Side-chain swaps in a nanobody against a putative bacterial esterase

Target, a putative esterase from bacteria: MGHIGIEFIEKGSDFLRATLPVDQRTVQPMGILHGGASVVLAETLGSVASHLAIDDTHYAVGLEINANHIKSAREGLVTGMVTTVHLGKRTHVWDISIRNGKNQLICVSRLTMAILVVS

Starting nanobody (both chains are numbered sequentially): EVQLVESGGGLVQPGGSLRLSCAASGFLFSFGVMGWFRQAPGQEREFVAWIDLSGLLTYYSDSAKGRFTISRDNAKNTVYLQMNSLKPEDTGVYFCAKLRGNFRRRDPYNSWGQGTQVTVSS

Computed backbone of the complex, before any changes:
Amino acid sequence: MGHIGIEFIEKGSDFLRATLPVDQRTVQPMGILHGGASVVLAETLGSVASHLAIDDTHYAVGLEINANHIKSAREGLVTGMVTTVHLGKRTHVWDISIRNGKNQLICVSRLTMAILVVS
Amino acid sequence: EVQLVESGGGLVQPGGSLRLSCAASGFLFSFGVMGWFRQAPGQEREFVAWIDLSGLLTYYSDSAKGRFTISRDNAKNTVYLQMNSLKPEDTGVYFCAKLRGNFRRRDPYNSWGQGTQVTVSS
Repeated sequence: MGHIGIEFIEKGSDFLRATLPVDQRTVQPMGILHGGASVVLAETLGSVASHLAIDDTHYAVGLEINANHIKSAREGLVTGMVTTVHLGKRTHVWDISIRNGKNQLICVSRLTMAILVVS
Repeated sequence: EVQLVESGGGLVQPGGSLRLSCAASGFLFSFGVMGWFRQAPGQEREFVAWIDLSGLLTYYSDSAKGRFTISRDNAKNTVYLQMNSLKPEDTGVYFCAKLRGNFRRRDPYNSWGQGTQVTVSS
């Protein structure tokens, strides 16, 4: 289990941004960023966002994530940005976009987190 | 309730190292977003570093980047701050925090420990 290099770069009032390197840890055999690595970045951002948003009597777990992979990336960093779609009592829905250094869309993702009571 | 107890502070010469520990209880630690802040006398508490629940996402202030490493041990409910290449300006009380935020509007208050003193002097 290795650290794949996700690095947080910015927290705003209603968003988080983090980077993921495109290198040997994250590429598929043809040297293109693996779609699964994009999903890890997206789920990491959404999970952190939920846990920042809830109180200590709750915790969040991933319920569903989807992703559409748009452009490929072969090197450098990609940046994920999570923003709120819905912050309900029992569910959070997050929107994540992932872009390359030219600000071109690499992946769009939506993550649903289930909000559970600590028992 | 959230309880955070810092330890590992002390007196160190410039260029030295310290490892701070924060023992946590009163919440599901494996799901907590954890951080370190510091406060010099007469100044506001300032951000140092934070780490997400999985350990995959870390973030450092400009002053900490490259010198400090935040880590966590979920089996021991403990957050660490490894501080290397310490400078006199790193002197202050270091606080462990469980981070809370609200993406819809303002950031609510974090949960704080009592702090551990770090003094860097020649």

All structures are computed rather than measured, as is each verdict on whether a swap strengthens, weakens or maintains binding.

(1) Y59W/R100D/G101I is predicted to diminish binding relative to the parent sequence, meaning the best design so far, here the starting nanobody. Before the swaps, binder Tyr59 in CDR2 rests on target Phe8. In CDR3, Arg100 lies against target Asp55, and Gly101 forms backbone hydrogen bonds with target Leu52 and Ala53. The mutant cannot be placed reliably on the target. Branched isoleucine may hinder the close approach that glycine allows, but no single swap can be blamed.

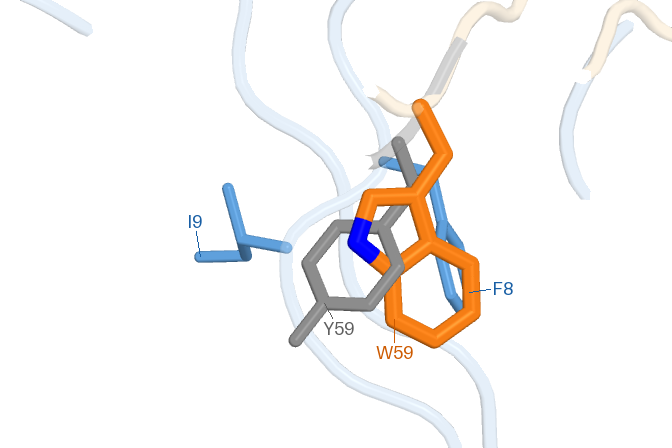
The Y59W swap, with the old side chain in gray, the new one in orange, and target Phe8 and Ile9 in blue. Dashes in these pictures mark polar contacts in a single prediction; a bond that most other predictions lack is treated as absent in the text.

(2) Y59H leaves predicted binding essentially unchanged and is not adopted. Histidine preserves the ring contact with target Phe8, on a strand, and adds a hydrogen bond to its backbone. Elsewhere, binder Arg104 reaches target Thr84 while binder Leu57 parts from target Thr44. These gains and losses may roughly cancel.

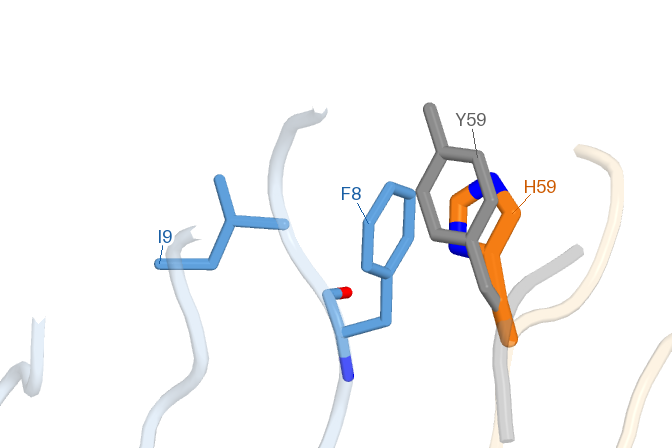
The Y59H swap beside target Phe8 and Ile9.

(3) V33F/L53N/T58M is a poorer predicted binder. In the parent sequence, Val33 in CDR1 touches target Leu52, Leu53 in CDR2 covers Val48 and His51 on the same target helix, and binder Thr58 pairs its backbone with that of target Phe8. No dependable complex emerges for the mutant. Extra bulk at position 33 or lost hydrophobic surface at position 53 could spoil the fit against the helix, though their effects are not separated.

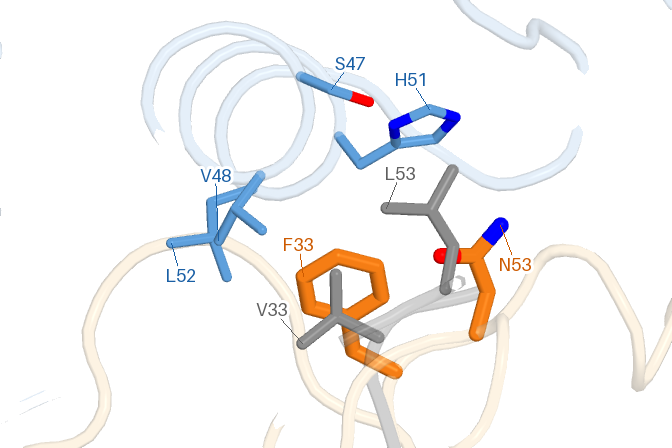
The V33F and L53N swaps with target Ser47, Val48, His51 and Leu52.

(4) F31S/L53H/L56H is predicted to boost binding greatly and becomes the parent sequence. In CDR1, Phe31 lies against target His51, Tyr59 and Val61; the smaller, polar Ser31 keeps the Tyr59 contact and hydrogen-bonds to the backbone of target His58. In CDR2, His53 retains target Val48 and His51 and adds Ser47, while His56 meets target Met1 where leucine only grazes the surface. The nanobody also shifts: its Val33 reaches target His51, its Tyr59 bonds to the backbone of target Ile9, and its Asn102 touches target Ser13. Binder Leu57 and Arg100 leave target Val48 and Asp55, respectively. Better-matched polar groups may permit this new seating, but the gain belongs to the swaps jointly.

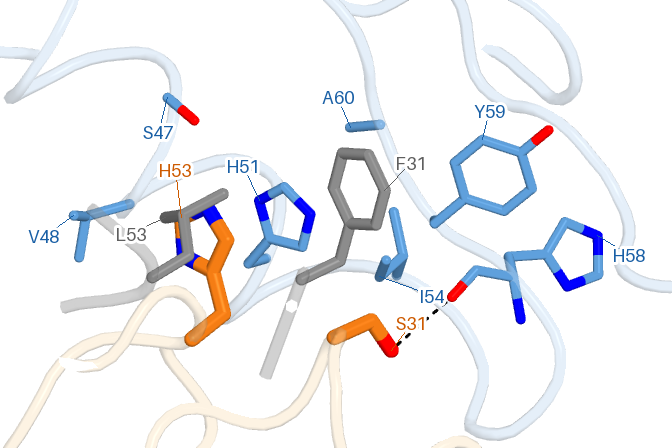
The F31S and L53H swaps among target residues including Ser47, Val48, His51, His58 and Tyr59.

(5) F27R is predicted to diminish binding sharply. Phe27 in CDR1 leans on Asp56 in a target loop. Although arginine could in principle pair with that acid, it finds no stable partner, and neighbouring binder Leu28 loses its contact with target Tyr59. The phenyl ring may help hold CDR1 in a shape that a flexible, charged side chain cannot support.

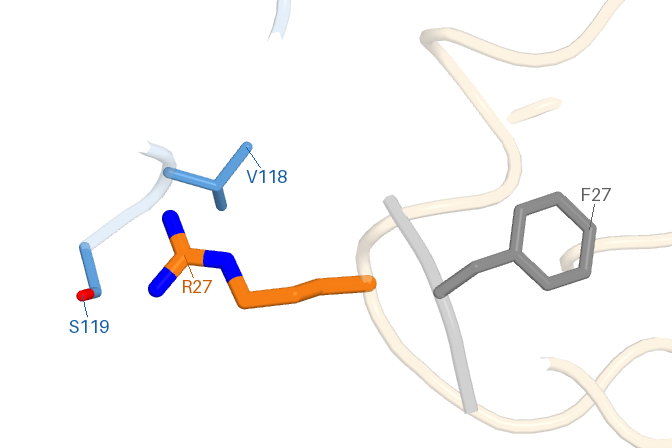
The F27R swap near target Val118 and Ser119, with the old binder superimposed on the new pose.

(6) W50F gives a poorer predicted binder. Trp50 in CDR2 spans Phe8 on the target strand and Val48 on the target helix, whereas phenylalanine reaches only Phe8. The larger indole seems better suited to bridging this hydrophobic patch, and a new contact between binder Val2 and target Asp56 apparently does not compensate.

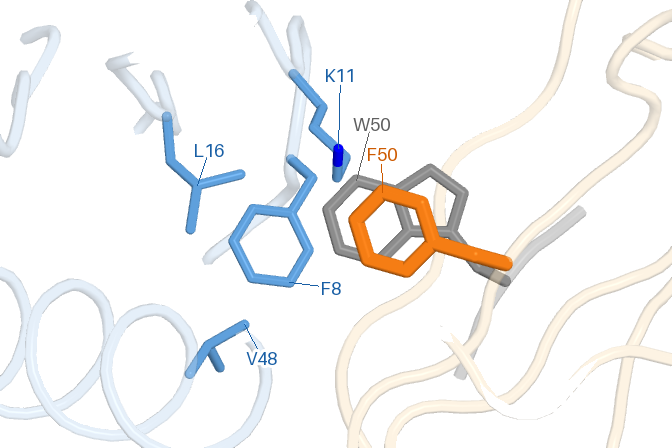
The W50F swap with target Phe8, Lys11, Leu16 and Val48.

(7) F27L/D52I/F103W is a much poorer predicted binder. In the parent sequence, Phe27 contacts target Asp56, Asp52 merely brushes target Val48, and Phe103 in CDR3 nestles among target Asp14, Phe15, Ala49, Leu52, Ala53 and Trp94. The mutant's position on the target is uncertain, so its contacts cannot be read. Tryptophan may overfill the site occupied by Phe103, but either accompanying swap could also be responsible.

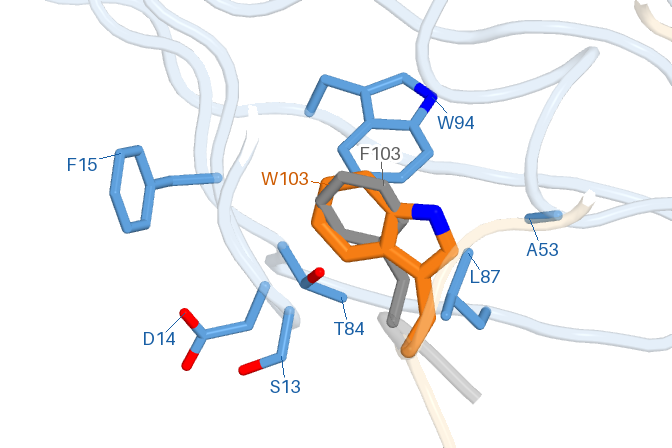
The F103W swap among target residues including Asp14, Phe15, Ala53 and Trp94.

(8) L99Y is predicted to diminish binding substantially. Leu99 in CDR3 scarcely reaches target Leu52, and tyrosine makes fuller contact with it. However, binder Gly101 loses its backbone hydrogen bond to that same leucine, and binder Asn102 separates from target Ser13. The bulkier ring appears to gain local contact at the cost of displacing the adjoining stretch of CDR3.

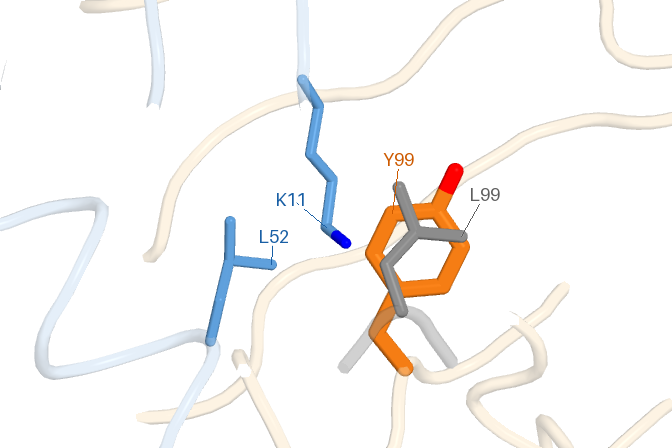
The L99Y swap beside target Lys11 and Leu52.

(9) S31R yields a far poorer predicted binder. Arginine still touches target Tyr59 but lacks the hydrogen bond that serine makes to the backbone of target His58. Binder Leu28 and Asn102 also come away from target Tyr59 and Ser13, respectively, although binder Gly101 gains a backbone bond to target Ala53. This suggests that a compact hydrogen-bonding residue suits position 31, close to the target main chain.

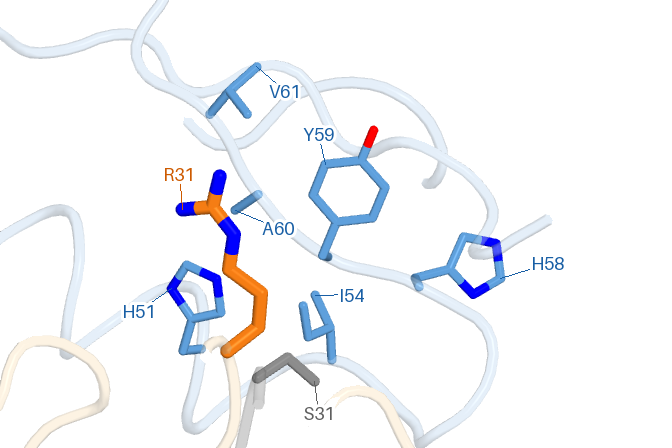
The S31R swap among target residues including His51, His58, Tyr59 and Val61.

(10) H53F/N102T/F103K is predicted to diminish binding. Binder Phe53 covers target Ser47, Val48 and His51, as histidine does. Binder Thr102 touches target Ala53 but gives up the contact and backbone hydrogen bond that asparagine has with target Ser13. Binder Lys103 lies against target Asp14 and Thr84, abandoning Phe15, Ala49, Leu52, Ala53 and Trp94. Vacating that nonpolar site is a plausible cause, though this mutant does not isolate it.

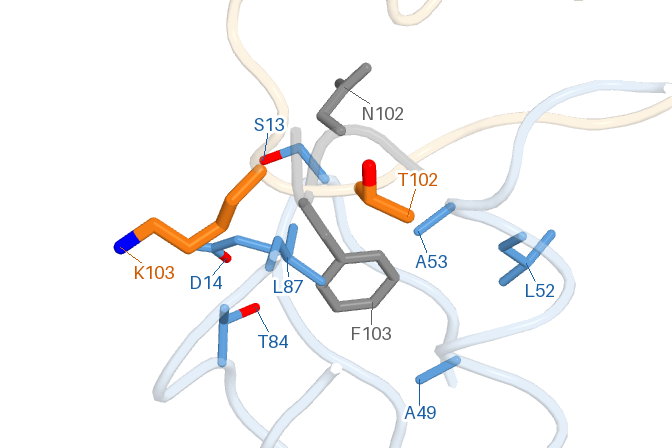
The F103K and N102T swaps with target residues including Ser13, Asp14, Ala53 and Thr84.

(11) F27N/V33P/L57W is a markedly poorer predicted binder. The parent sequence sets Phe27 against target Asp56, Val33 against target His51 and Leu52, and Leu57 against target Phe8. No trustworthy arrangement is obtained for the mutant, leaving the cause open. Asparagine removes an aromatic surface, proline constrains the CDR1 backbone, and tryptophan demands more room in CDR2.

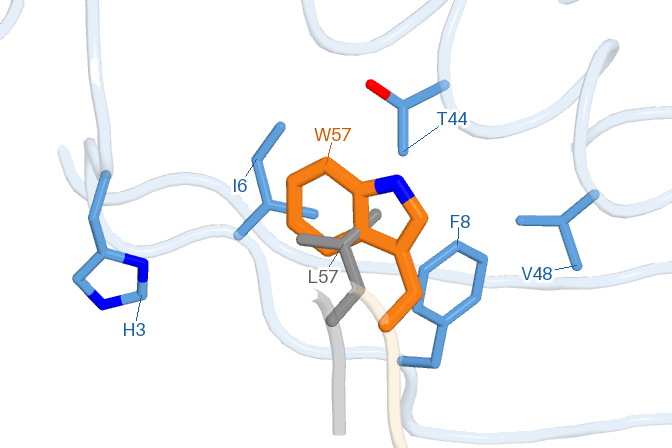
The L57W swap with target His3, Ile6, Phe8, Thr44 and Val48.

(12) F27Y/S31H/V33F is predicted to diminish binding severely. Each swap enlarges a CDR1 residue already at the interface: Phe27 at target Asp56, Ser31 at target His58 and Tyr59, and Val33 at target His51 and Leu52. Crowding is a reasonable guess, but the mutant has no well-defined bound position with which to check it. V33F also occurs in mutant 3, again alongside other swaps, so its own effect is unresolved.

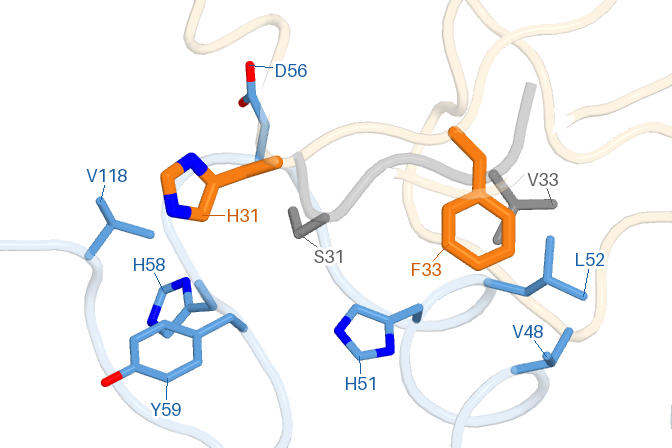
The V33F and S31H swaps with target residues including His51, Leu52, His58 and Tyr59.

(13) Y59L is predicted to boost binding and is carried into the parent sequence. Binder Tyr59 contacts target Phe8 and Ile9 and hydrogen-bonds to the Ile9 backbone. Leucine forgoes that bond and lies farther along the target strand, against Ile9 and Glu10. A smaller aliphatic group may sit more comfortably here, but the contacts alone do not explain the improvement.

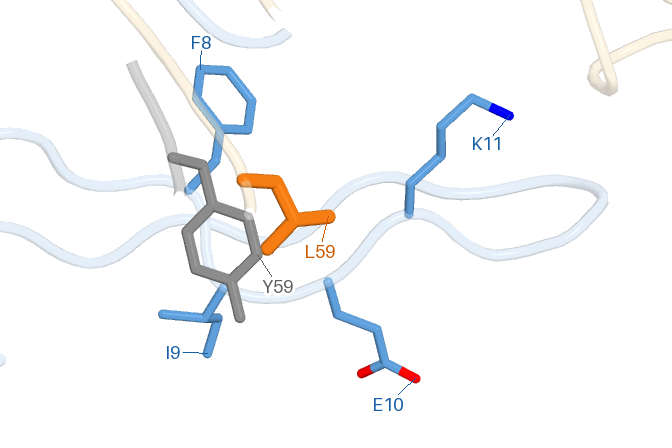
The Y59L swap alongside target Phe8, Ile9, Glu10 and Lys11.

(14) R100G produces a much poorer predicted binder. In the parent sequence, Arg100 now forms a salt bridge with target Asp56. Glycine has no side chain to replace it and only skims target Leu52. The lost charge pairing, perhaps together with a more flexible CDR3, seems to outweigh a new backbone hydrogen bond between binder Phe103 and target Ser13.

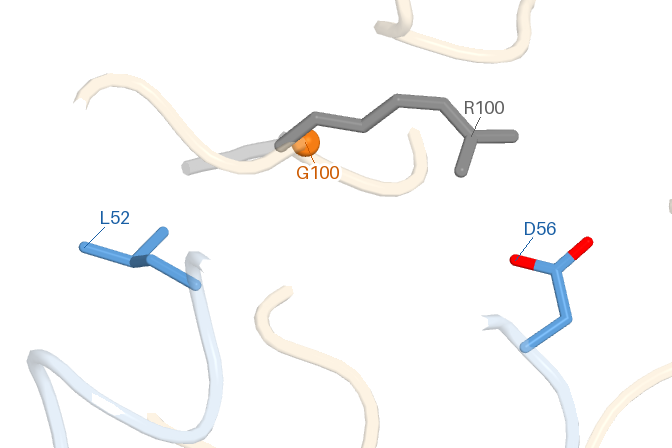
The R100G swap with target Leu52 and Asp56.

(15) W50K/H53T/R104M is predicted to diminish binding greatly. Before the swaps, binder Trp50 covers target Phe8, Lys11 and Val48; binder His53 sits on the helix and hydrogen-bonds to target His51; and Arg104 in CDR3 bonds to the backbone of target Ala53. The mutant cannot be positioned with any certainty. Lysine would bring charge to a largely nonpolar patch near target Lys11, which may contribute along with the other swaps.

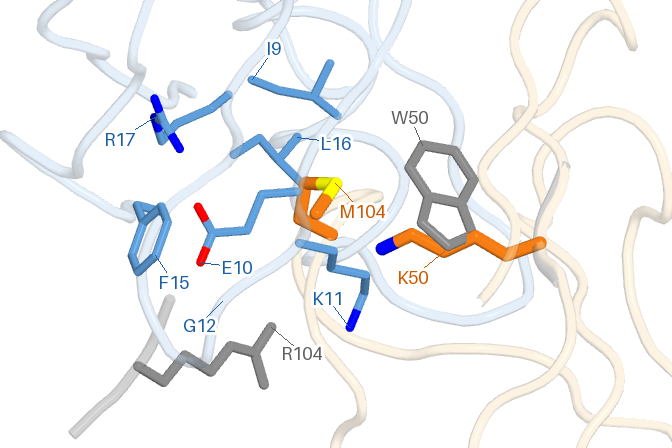
The R104M and W50K swaps, with the mutant overlaid on the earlier design's pose, near target residues including Glu10, Lys11, Phe15 and Leu16.

(16) H53L, which restores the starting residue, is a far poorer predicted binder. Leucine keeps target Val48 and His51 but loses the Ser47 contact and the hydrogen bond to His51. CDR1 loosens too: Phe27 leaves target Asp56, Leu28 loses its backbone bond to that residue, and Ser31 no longer bonds to target His58, although binder Val2 now touches Asp56. This single swap shows that His53 matters in the present background, possibly because its polar ring sets a position from which CDR1 can engage.

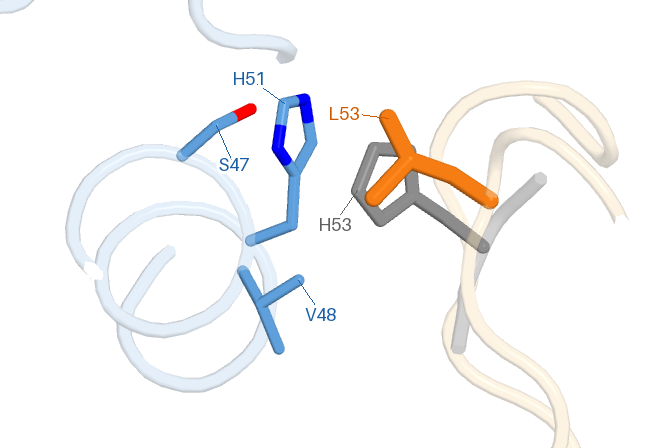
The H53L swap against target Ser47, Val48 and His51.

(17) L28A/L57F/R100D is predicted to diminish binding. Binder Ala28 keeps the backbone bond to target Asp56 and the contact with target Val118, but no longer reaches target Tyr59. Binder Phe57 adds target Gly2 and Thr44 to the Ile6 and Phe8 that leucine touches. Binder Asp100 replaces the salt bridge with a negative charge close to target Asp56. Repulsion probably contributes, yet the setback is smaller than for R100G, so the other swaps may offset it or glycine may carry a cost of its own.

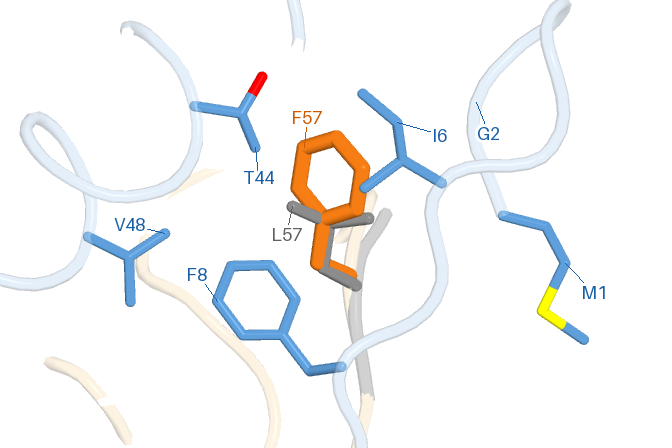
The L57F swap among target residues including Gly2, Ile6, Phe8 and Thr44.

The best design overall is mutant 13, which carries F31S/L53H/L56H/Y59L. It is a far better predicted binder than the starting nanobody, and its interface is modelled with confidence.

Final sequence: EVQLVESGGGLVQPGGSLRLSCAASGFLFSSGVMGWFRQAPGQEREFVAWIDHSGHLTLYSDSAKGRFTISRDNAKNTVYLQMNSLKPEDTGVYFCAKLRGNFRRRDPYNSWGQGTQVTVSS

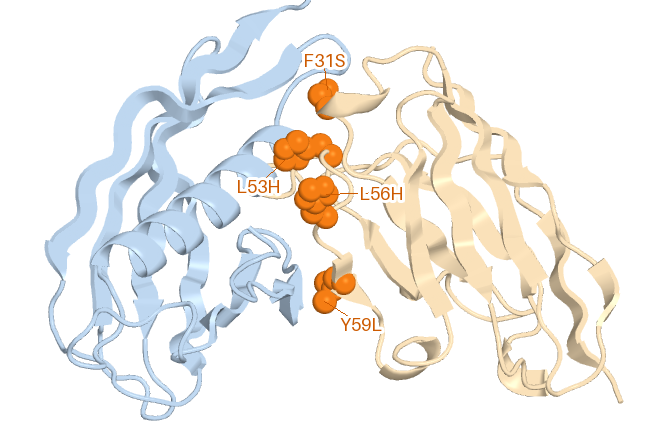
The whole final complex, with the target in pale blue, the binder in pale orange, and side chains that differ from the start as orange spheres.

Against this target, the predictions favor nonpolar cover of the helix and strand, supported by well-placed polar groups. In CDR2, they prefer a large aromatic Trp50 across target Phe8 and Val48, a hydrogen-bonding His53 at target His51, and an aliphatic Leu59 along target Ile9 and Glu10. In CDR1, they favor aromatic Phe27 at target Asp56 and small, polar Ser31 at the backbone of target His58. In CDR3, they favor a positive Arg100, which joins binder Lys98 in pairing with target Asp56, and a Leu99 modest enough to leave binder Gly101 bonded to target Leu52.

Binder Phe103, in the nonpolar site lined by target Phe15, Ala49, Leu52 and Trp94, also appears worth keeping, as do the binder's hydrophobic Leu28, Val33 and Leu57, though the evidence for these comes only from combined swaps. The separate value of binder His56 is unknown. The predictions disfavor arginine at binder position 27 or 31, a smaller ring at 50, leucine at 53, tyrosine at 99 and loss of the positive charge at 100. More generally, they argue against a local gain in contact that loosens the rest of a loop.